# Minibinder variants against a Bacillota 8-oxo-dGTP diphosphatase

A phenylalanine on a strand, with a proline-bearing loop nearby, marked the binding site on this 8-oxo-dGTP diphosphatase from Bacillota. The binder was a helical miniprotein of 63 residues. All structures and binding outcomes here were computed, and none was measured.

Target sequence: MKTIHVAAAIIQRDGKIMIAKRGYGPFKGLYEFPGGKLEPGETAREALKRELQEELHANIAIERFFYHAHYLYPDFILEMDCYLCHLLDDHLTLLEHLDYRWIEPQADHDDIQWVPADRQVIEEIQKQGV

Starting binder sequence: NPEEEARNRAEARTIVEALLRQVEAEGAPDDAALFFERFRQIARGTPNPGLRDALLKVFLEFI

The predicted pose of the binder on its target:
């Protein structure tokens, strides 16, 4: 069974966190914390800065490691390192995602359908606080 | 054989993209679960190991 290593950004602003709706693949239309797969030789922090630029033209500062999510999909294992981040500027462009939202993490958002692994992350955010 | 690898990758992409379109068109409540189930069936039914490997690689590009 193959293991995929990814990094994800929990971008905070004014008591809210950013989530983005996937634009392709089997999870199209579901919300996630933006990020992506590590390339060979890349650290998780390097991958995260690169992915945010590629996907959103987002310039982020990484505050600290938050959570390691381990999720078993039917055909692969996902290992995801989640980091607390903030934007260095207010400019975001949708290059791959269908939209993005700023949400209050502790509020009930019945309208959000999550990528399965990212549901684990929002639940942990709600448990620990950020 | 580079020509065979290129053919396998192109065929694998066609298969996976068609599967994504089929699953999306069906409007299932859990499109991802349906996609994974059918991908497994296709992979299990693909005897050519080169094509099967290409299927797995292309599949992971969409995850």
């Amino acid at each position: 069974m193959k293991t995929i290593h990814v990094a994800a950004a929990i971008i905070q602003r004014d008591g809210k966190i950013m989530i983005a709706k996937r634009g392709y693949g089997p999870f199209k239309g579901l919300y996630e914390f933006p990020g992506g797969k590590l390339e060979p030789g890349e650290t998780a922090r390097e991958a995260l800065k690169r992915e945010l630029q590629e996907e959103l033209h987002a310039n982020i500062a990484i505050e600290r490691f938050f959570y390691h999510a381990h999720y078993l999909y039917p055909d692969f294992i996902l290992e995801m390192d989640c980091y607390l981040c903030h934007l260095l500027d207010d400019h975001l462009t949708l290059l791959e995602h269908l939209d993005y939202r700023w949400i209050e993490p502790q509020a009930d958002h019945d309208d959000i359908q999550w990528v399965p692994a990212d549901r684990q992350v929002i639940e942990e955010i709600q448990k620990q606080g950020v | 054989n580079p020509e065979e690898e290129a053919r396998n990758r192109a065929e694998a992409r066609t298969i996976v993209e068609a599967l994504l379109r089929q699953v999306e068109a069906e409007g299932a409540p859990d499109d991802a679960a349906l996609f994974f189930e059918r991908f497994r069936q296709i992979a299990r039914g693909t005897p050519n190991p080169g094509l099967r490997d290409a299927l797995l690689k292309v599949f992971l590009e969409f995850i």

In the starting model, that phenylalanine, target F76, met binder F36, F59 and I63. The proline, target P26, lay against binder L20, A32, F35 and I63. Each design was made from, and compared with, the best binder up to that point, called the parent.

## Design 1: D31Y and L60M

With D31Y and L60M, the binder was expected to bind about as tightly as the parent, which was kept. In helix 2, Y31 rested against target P26, which the aspartate had only grazed. In helix 3, M60 retained the leucine's contacts and also reached target F76. These added contacts brought no evident benefit.

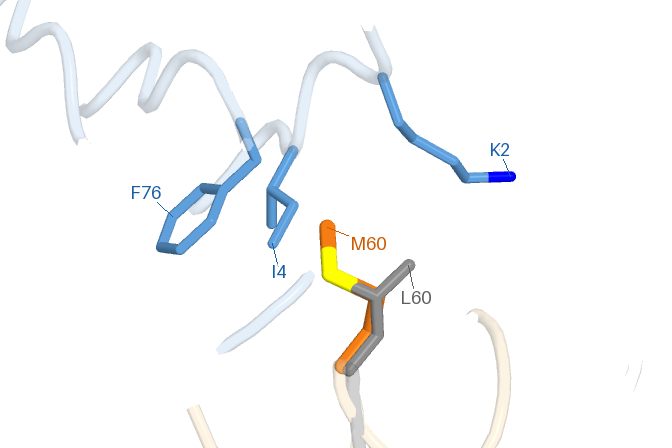
L60M beside target K2, I4 and F76, with the old side chain in gray, the new one in orange and target residues in blue. Only one of the repeated predictions is pictured each time, with dashes for its possible hydrogen bonds; the text goes by what most predictions agree on, which may be fewer bonds.

## Design 2: F36L and F59A

Our model estimated that F36L with F59A diminished binding. Binder F36 had lain against target F27, P74 and F76, and binder F59 against F76. The variant could not be placed reliably, so the loss of aromatic surface was only a plausible explanation.

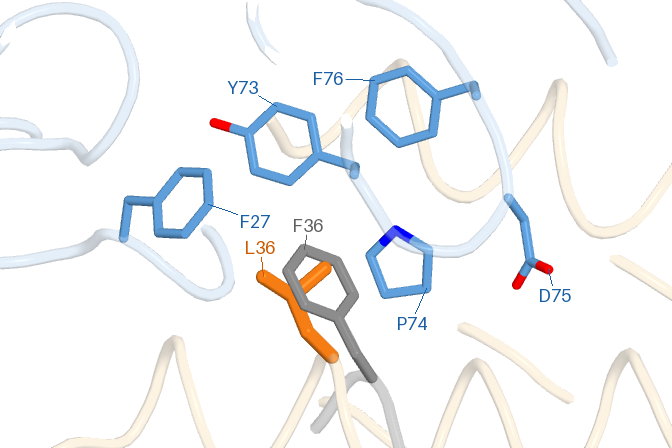
F36L among target F27, Y73, P74, D75 and F76.

## Design 3: L20V and I63M

The predicted affinity with L20V and I63M trailed that of the parent. Binder L20 had covered target G25 and P26, while the terminal I63 touched target P26 and F76. No dependable pose emerged. Valine is shorter than leucine and methionine more flexible than isoleucine, so either might have loosened the fit.

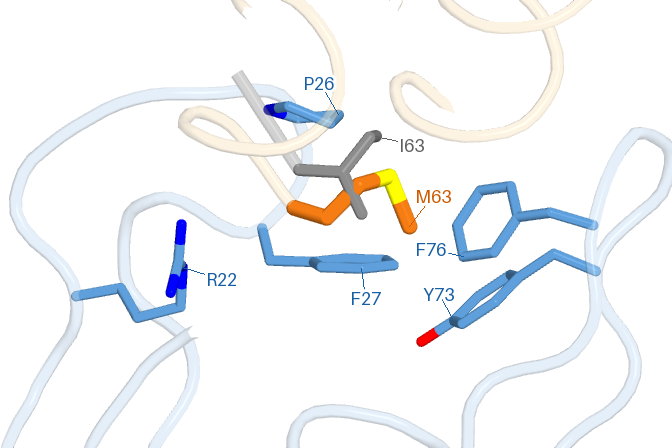
I63M with target R22, P26, F27, Y73 and F76.

## Design 4: L60F and F62Y

With L60F and F62Y, the binder was expected to bind far more tightly, and it became the parent. F60 kept the contacts with target K2 and I4 and the backbone hydrogen bond to target K37, and added target F76. Y62 stayed against target Y24 and G25 and gained a backbone hydrogen bond to target R22.

Methionine had also reached F76 in design 1, so that contact alone seemed insufficient. An aromatic ring may have fitted better, or Y62 may have supplied the gain.

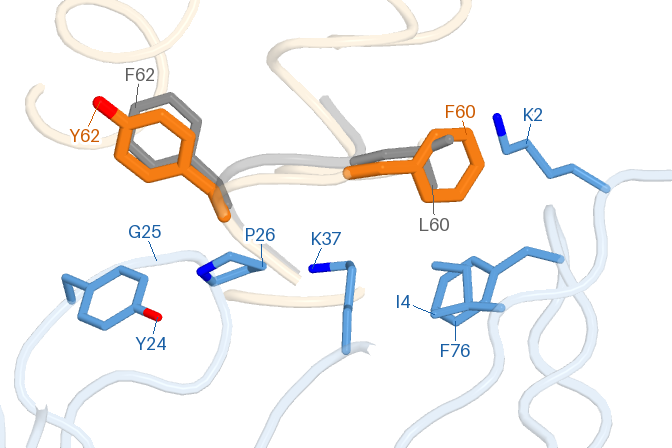
L60F and F62Y with target K2, I4, Y24, G25, P26, K37 and F76.

## Design 5: R40S and F59L

Our model estimated that R40S with F59L greatly boosted binding, and both were carried forward. S40 formed a hydrogen bond to target D75 in place of the arginine's salt bridge, and L59 remained against target F76.

Binder F36 now reached target Y73, binder F39 met target D75, and binder I63 met target I4, while binder A32 left target P26. The smaller side chains may have let the binder settle into a closer fit.

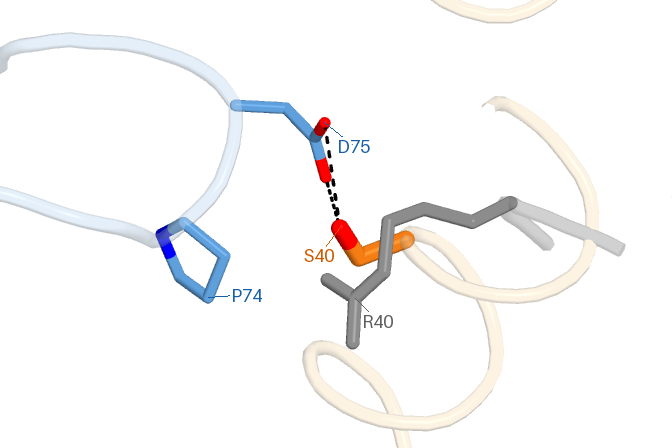
R40S beside target P74 and D75.

## Design 6: F60D and I63W

The computed affinity with F60D and I63W fell far below the parent's. D60 formed a salt bridge with target K2 but gave up target I4, F76 and K37. W63 reached target V6, K37 and L78, yet lost target P26 and the backbone hydrogen bond to R22. The new interactions apparently could not replace the old, perhaps because a carboxylate suited the nonpolar I4 and F76 patch poorly.

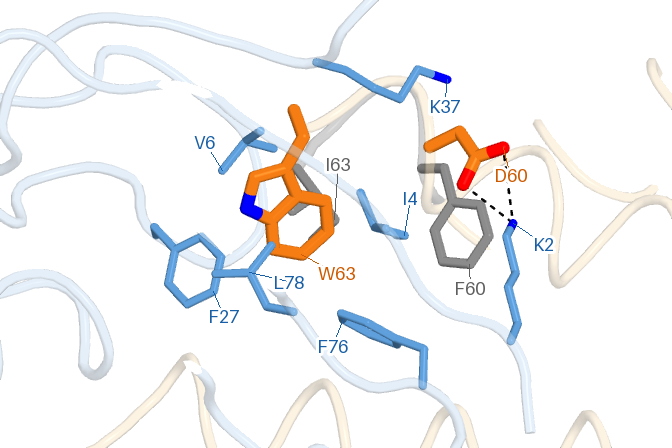
I63W and F60D with target K2, I4, V6, F27, K37, F76 and L78.

## Design 7: F35Q and E61W

With F35Q and E61W, the binder was expected to bind far less tightly. F35 had rested on target P26, whereas E61 only brushed target Y24 and K37. The variant's placement was uncertain. Aromatic rings pair well with proline, which made F35Q a reasonable suspect, although the bulky tryptophan could also have interfered.

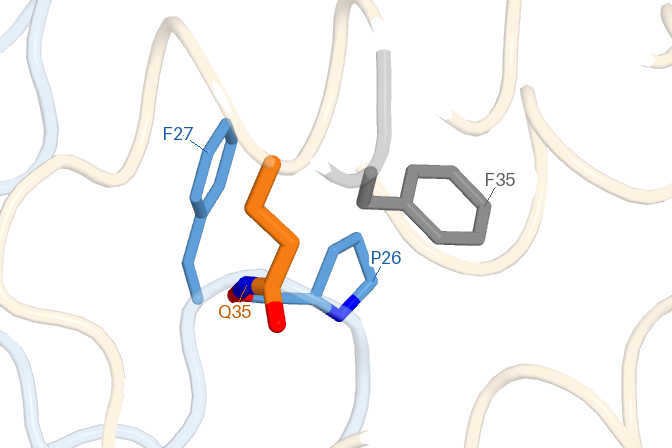
F35Q beside target P26 and F27.

## Design 8: D53E and L59F

Our model estimated that D53E with L59F sharply diminished binding. Binder D53 had formed a salt bridge with target K2, but the longer glutamate found no lasting partner. F59 still touched target F76. Binder F39 lost target D75, binder I63 lost target I4, and binder A32 returned to target P26, suggesting that the larger ring partly undid the shift of design 5.

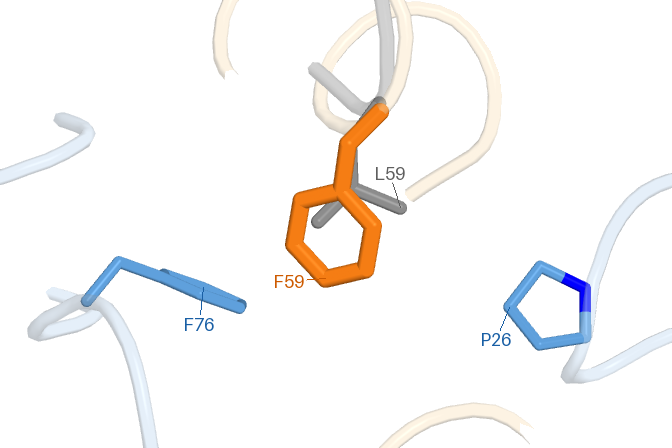
L59F with target P26 and F76.

## Design 9: L59F and I63V

The predicted affinity with L59F and I63V lay well below the parent's. F59 touched target D75 as well as F76. The shorter V63 kept target R22, P26 and F76 but no longer reached I4 or F27. Binder F39 again lost target D75, and binder A32 regained target P26, a recurrence that pointed to L59F without isolating it.

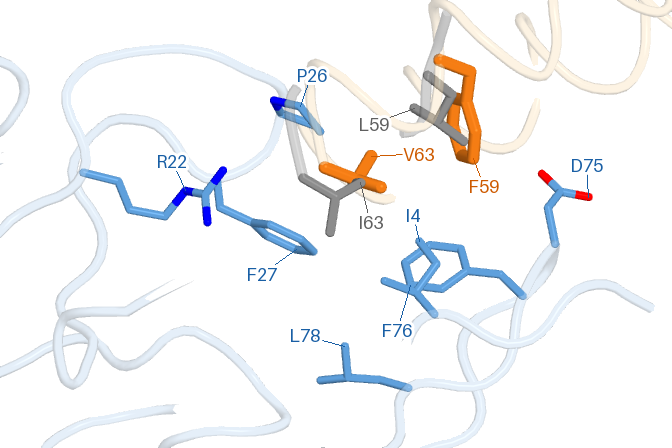
I63V and L59F with target I4, R22, P26, F27, D75, F76 and L78.

## Design 10: D53E and L59Y

With D53E and L59Y, the binder was expected to bind much less tightly. The salt bridge to target K2 disappeared again. Y59 left target F76 to lie against target D75 and hydrogen-bond with it. Binder F39 and S40 both lost that aspartate, and binder F36 lost target Y73, so the tyrosine may have crowded helix 2 aside.

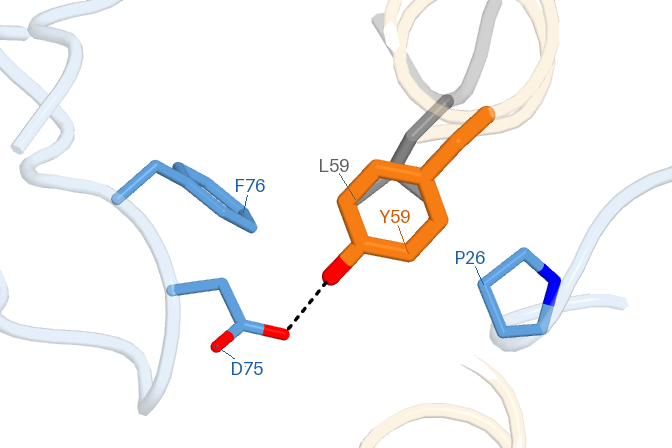
L59Y with target P26, D75 and F76.

## Design 11: L20S and F39H

Our model estimated that L20S with F39H greatly weakened binding. Where leucine had covered target G25 and P26, S20 only skimmed G25, and H39 kept little of the phenylalanine's contact with target D75. Binder E24 also lost its salt bridge to target K28, and binder I63 lost target P26. The smaller, more polar side chains probably covered these loops less well.

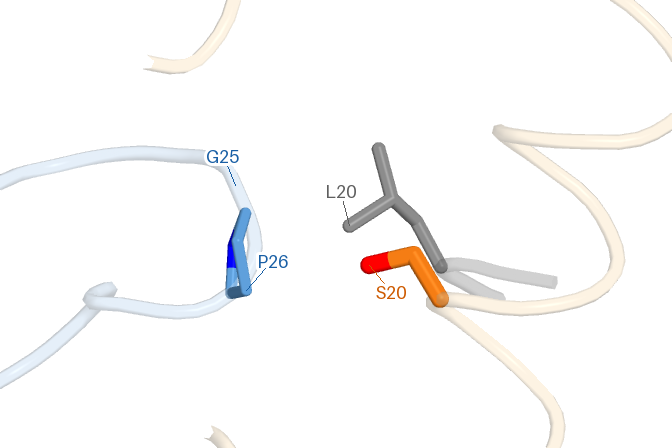
L20S beside target G25 and P26.

## Design 12: F36Y and S40K

The modelled affinity with F36Y and S40K trailed the parent's by a wide margin. Binder F36 had sat among target P26, F27, Y73, P74 and F76, with binder S40 bonded to target D75. No trustworthy pose was obtained. There may have been little room for an added hydroxyl, or lysine may have restored the bulk removed with arginine.

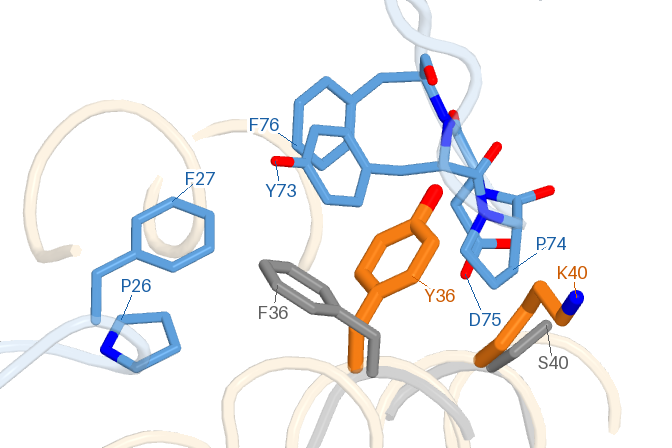
F36Y and S40K laid onto the parent's pose, with target P26, F27, Y73, P74, D75 and F76.

## Design 13: F36D and E61K

With F36D and E61K, the binder was expected to bind far more weakly. Its position on the target was unresolved. Because E61 had made only glancing contact, the likelier cause was F36D, which put a small charged group where a ring had met the target's prolines and aromatics.

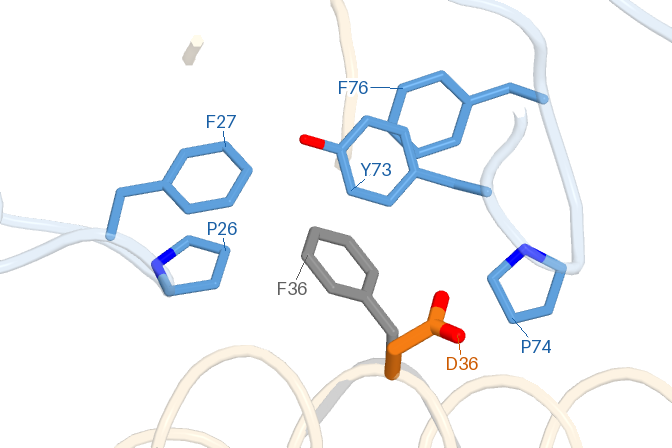
F36D laid onto the parent's pose, with target P26, F27, Y73, P74 and F76.

## Design 14: F36W and Y62K

Our model estimated that F36W with Y62K strongly reduced binding. Y62 had lain against target G25, with a backbone hydrogen bond to target R22, but the new contacts could not be assigned reliably. Tryptophan may have been too large for the space around binder F36, and lysine offered no flat face to the target's glycine.

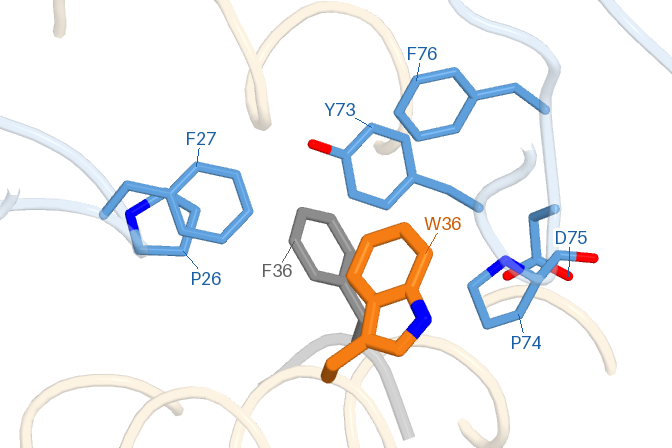
F36W among target P26, F27, Y73, P74, D75 and F76.

## Design 15: F36W and I63H

The predicted affinity with F36W and I63H fell far short of the parent's. Both original side chains had touched target P26, F27 and F76, and the variant had no convincing pose. A bulkier ring and a more polar terminal residue might each have disturbed this nonpolar cluster.

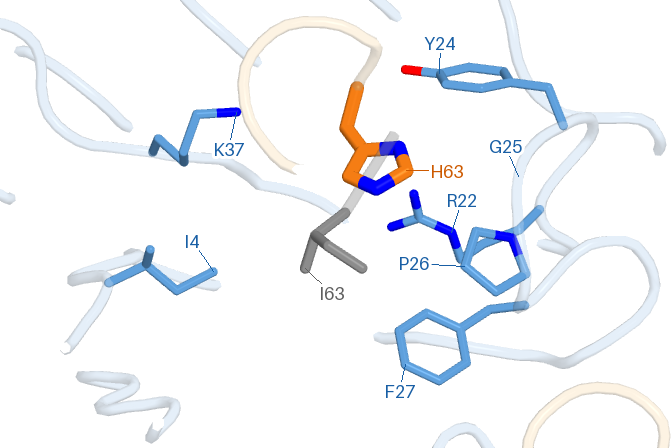
I63H laid onto the parent's pose, with target I4, R22, Y24, G25, P26, F27 and K37.

## Design 16: E24D and A43M

With E24D and A43M, the binder was expected to bind about as tightly, so the parent stayed. The shorter D24 lost the salt bridge to target K28, while M43 reached target D75 from a position that had lacked steady contact. Binder L56 gained target K2, and binder F60 lost its backbone hydrogen bond to target K37. Gains and losses may have cancelled.

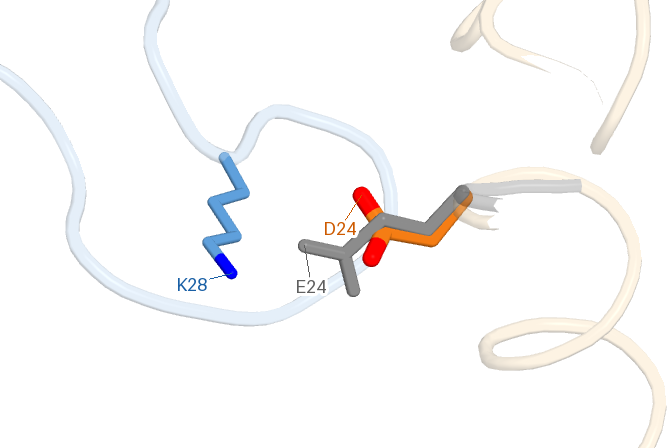
E24D beside target K28.

## Design 17: D31P and A43M

Our model estimated that D31P with A43M boosted binding, and this design became the parent. M43 again lay against target D75, and P31 lightly touched target P26, where the aspartate had made no stable contact. Binder L56 and F60 changed as in design 16, and binder F36 lost target P74.

Keeping binder E24 may have let a benefit from methionine show. Alternatively, proline may have steadied the beginning of helix 2.

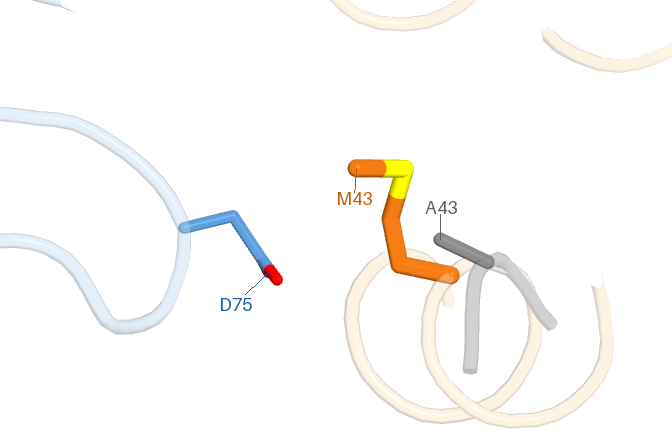
A43M beside target D75.

## Design 18: L20S and F39H

The computed affinity with L20S and F39H, now in the new parent, again trailed by a wide margin. S20 lost target G25 and P26, H39 scarcely reached target D75, and binder M43 lost that aspartate too. Contacts gained by binder F36, F60 and Y62 apparently did not compensate.

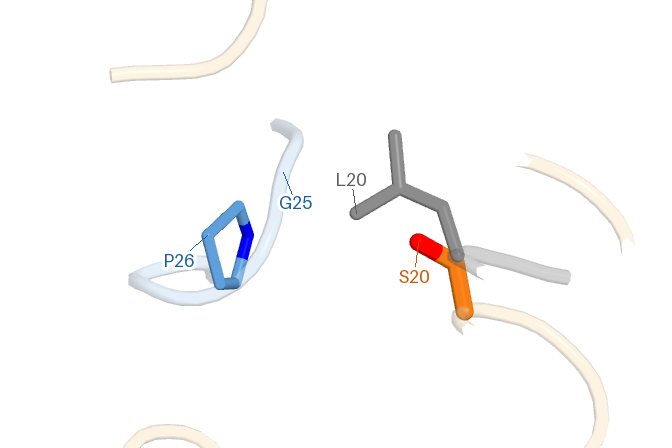
L20S with target G25 and P26.

## Design 19: E24Q and F60Q

With E24Q and F60Q, the binder was expected to bind less tightly than the parent. Neutral Q24 could not keep the salt bridge to target K28. Q60 touched target I4 and K37 but lost K2 and F76. Either the missing charge or the missing ring could have accounted for the decline.

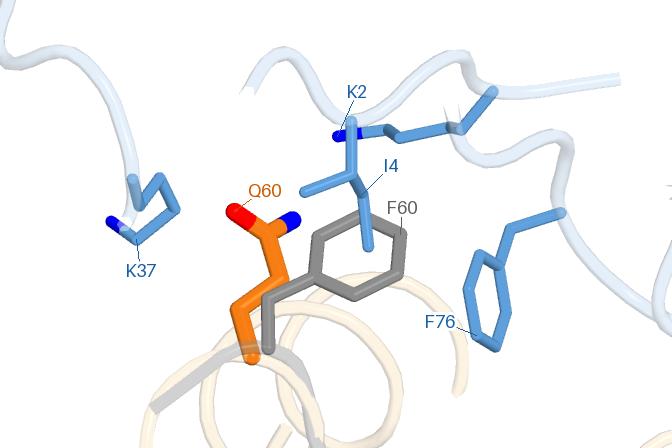
F60Q with target K2, I4, K37 and F76.

## What the predictions favored

Design 17 was the best overall and was predicted to bind far more tightly than the starting binder. It carried D31P, R40S, A43M, F59L, L60F and F62Y.

Final binder sequence: NPEEEARNRAEARTIVEALLRQVEAEGAPDPAALFFERFSQIMRGTPNPGLRDALLKVLFEYI

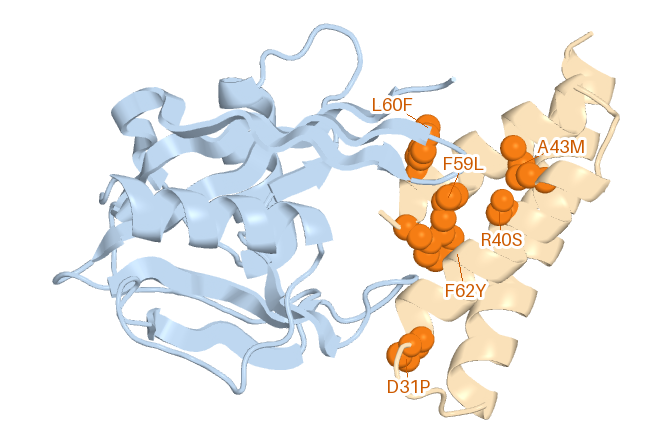
The final complex, with the target in pale blue, the binder in pale orange and side chains that differ from the start as orange spheres.

Because mutations came in pairs, preferences at single positions remained inferences. The predictions favored a closely fitted nonpolar face over target P26, F27, F76 and I4. Binder F36 was central, with leucine at 20 and phenylalanine at 35 covering the proline loop. At the binder's C-terminal end, they favored leucine at 59, phenylalanine at 60, tyrosine at 62 and isoleucine at 63.

Around target D75, the favored binder combined a small hydrogen-bonding serine at 40 with nonpolar F39 and M43. It also held proline at 31 and kept salt bridges from binder E24 to target K28 and from binder D53 to target K2, where side-chain length appeared to matter as well as charge.

The predictions argued against aromatic rings at binder position 59, small or polar replacements at 20, 35, 39 and 60, lysine at 40 or 62, and every substitute tried for F36 or I63, whether larger or smaller.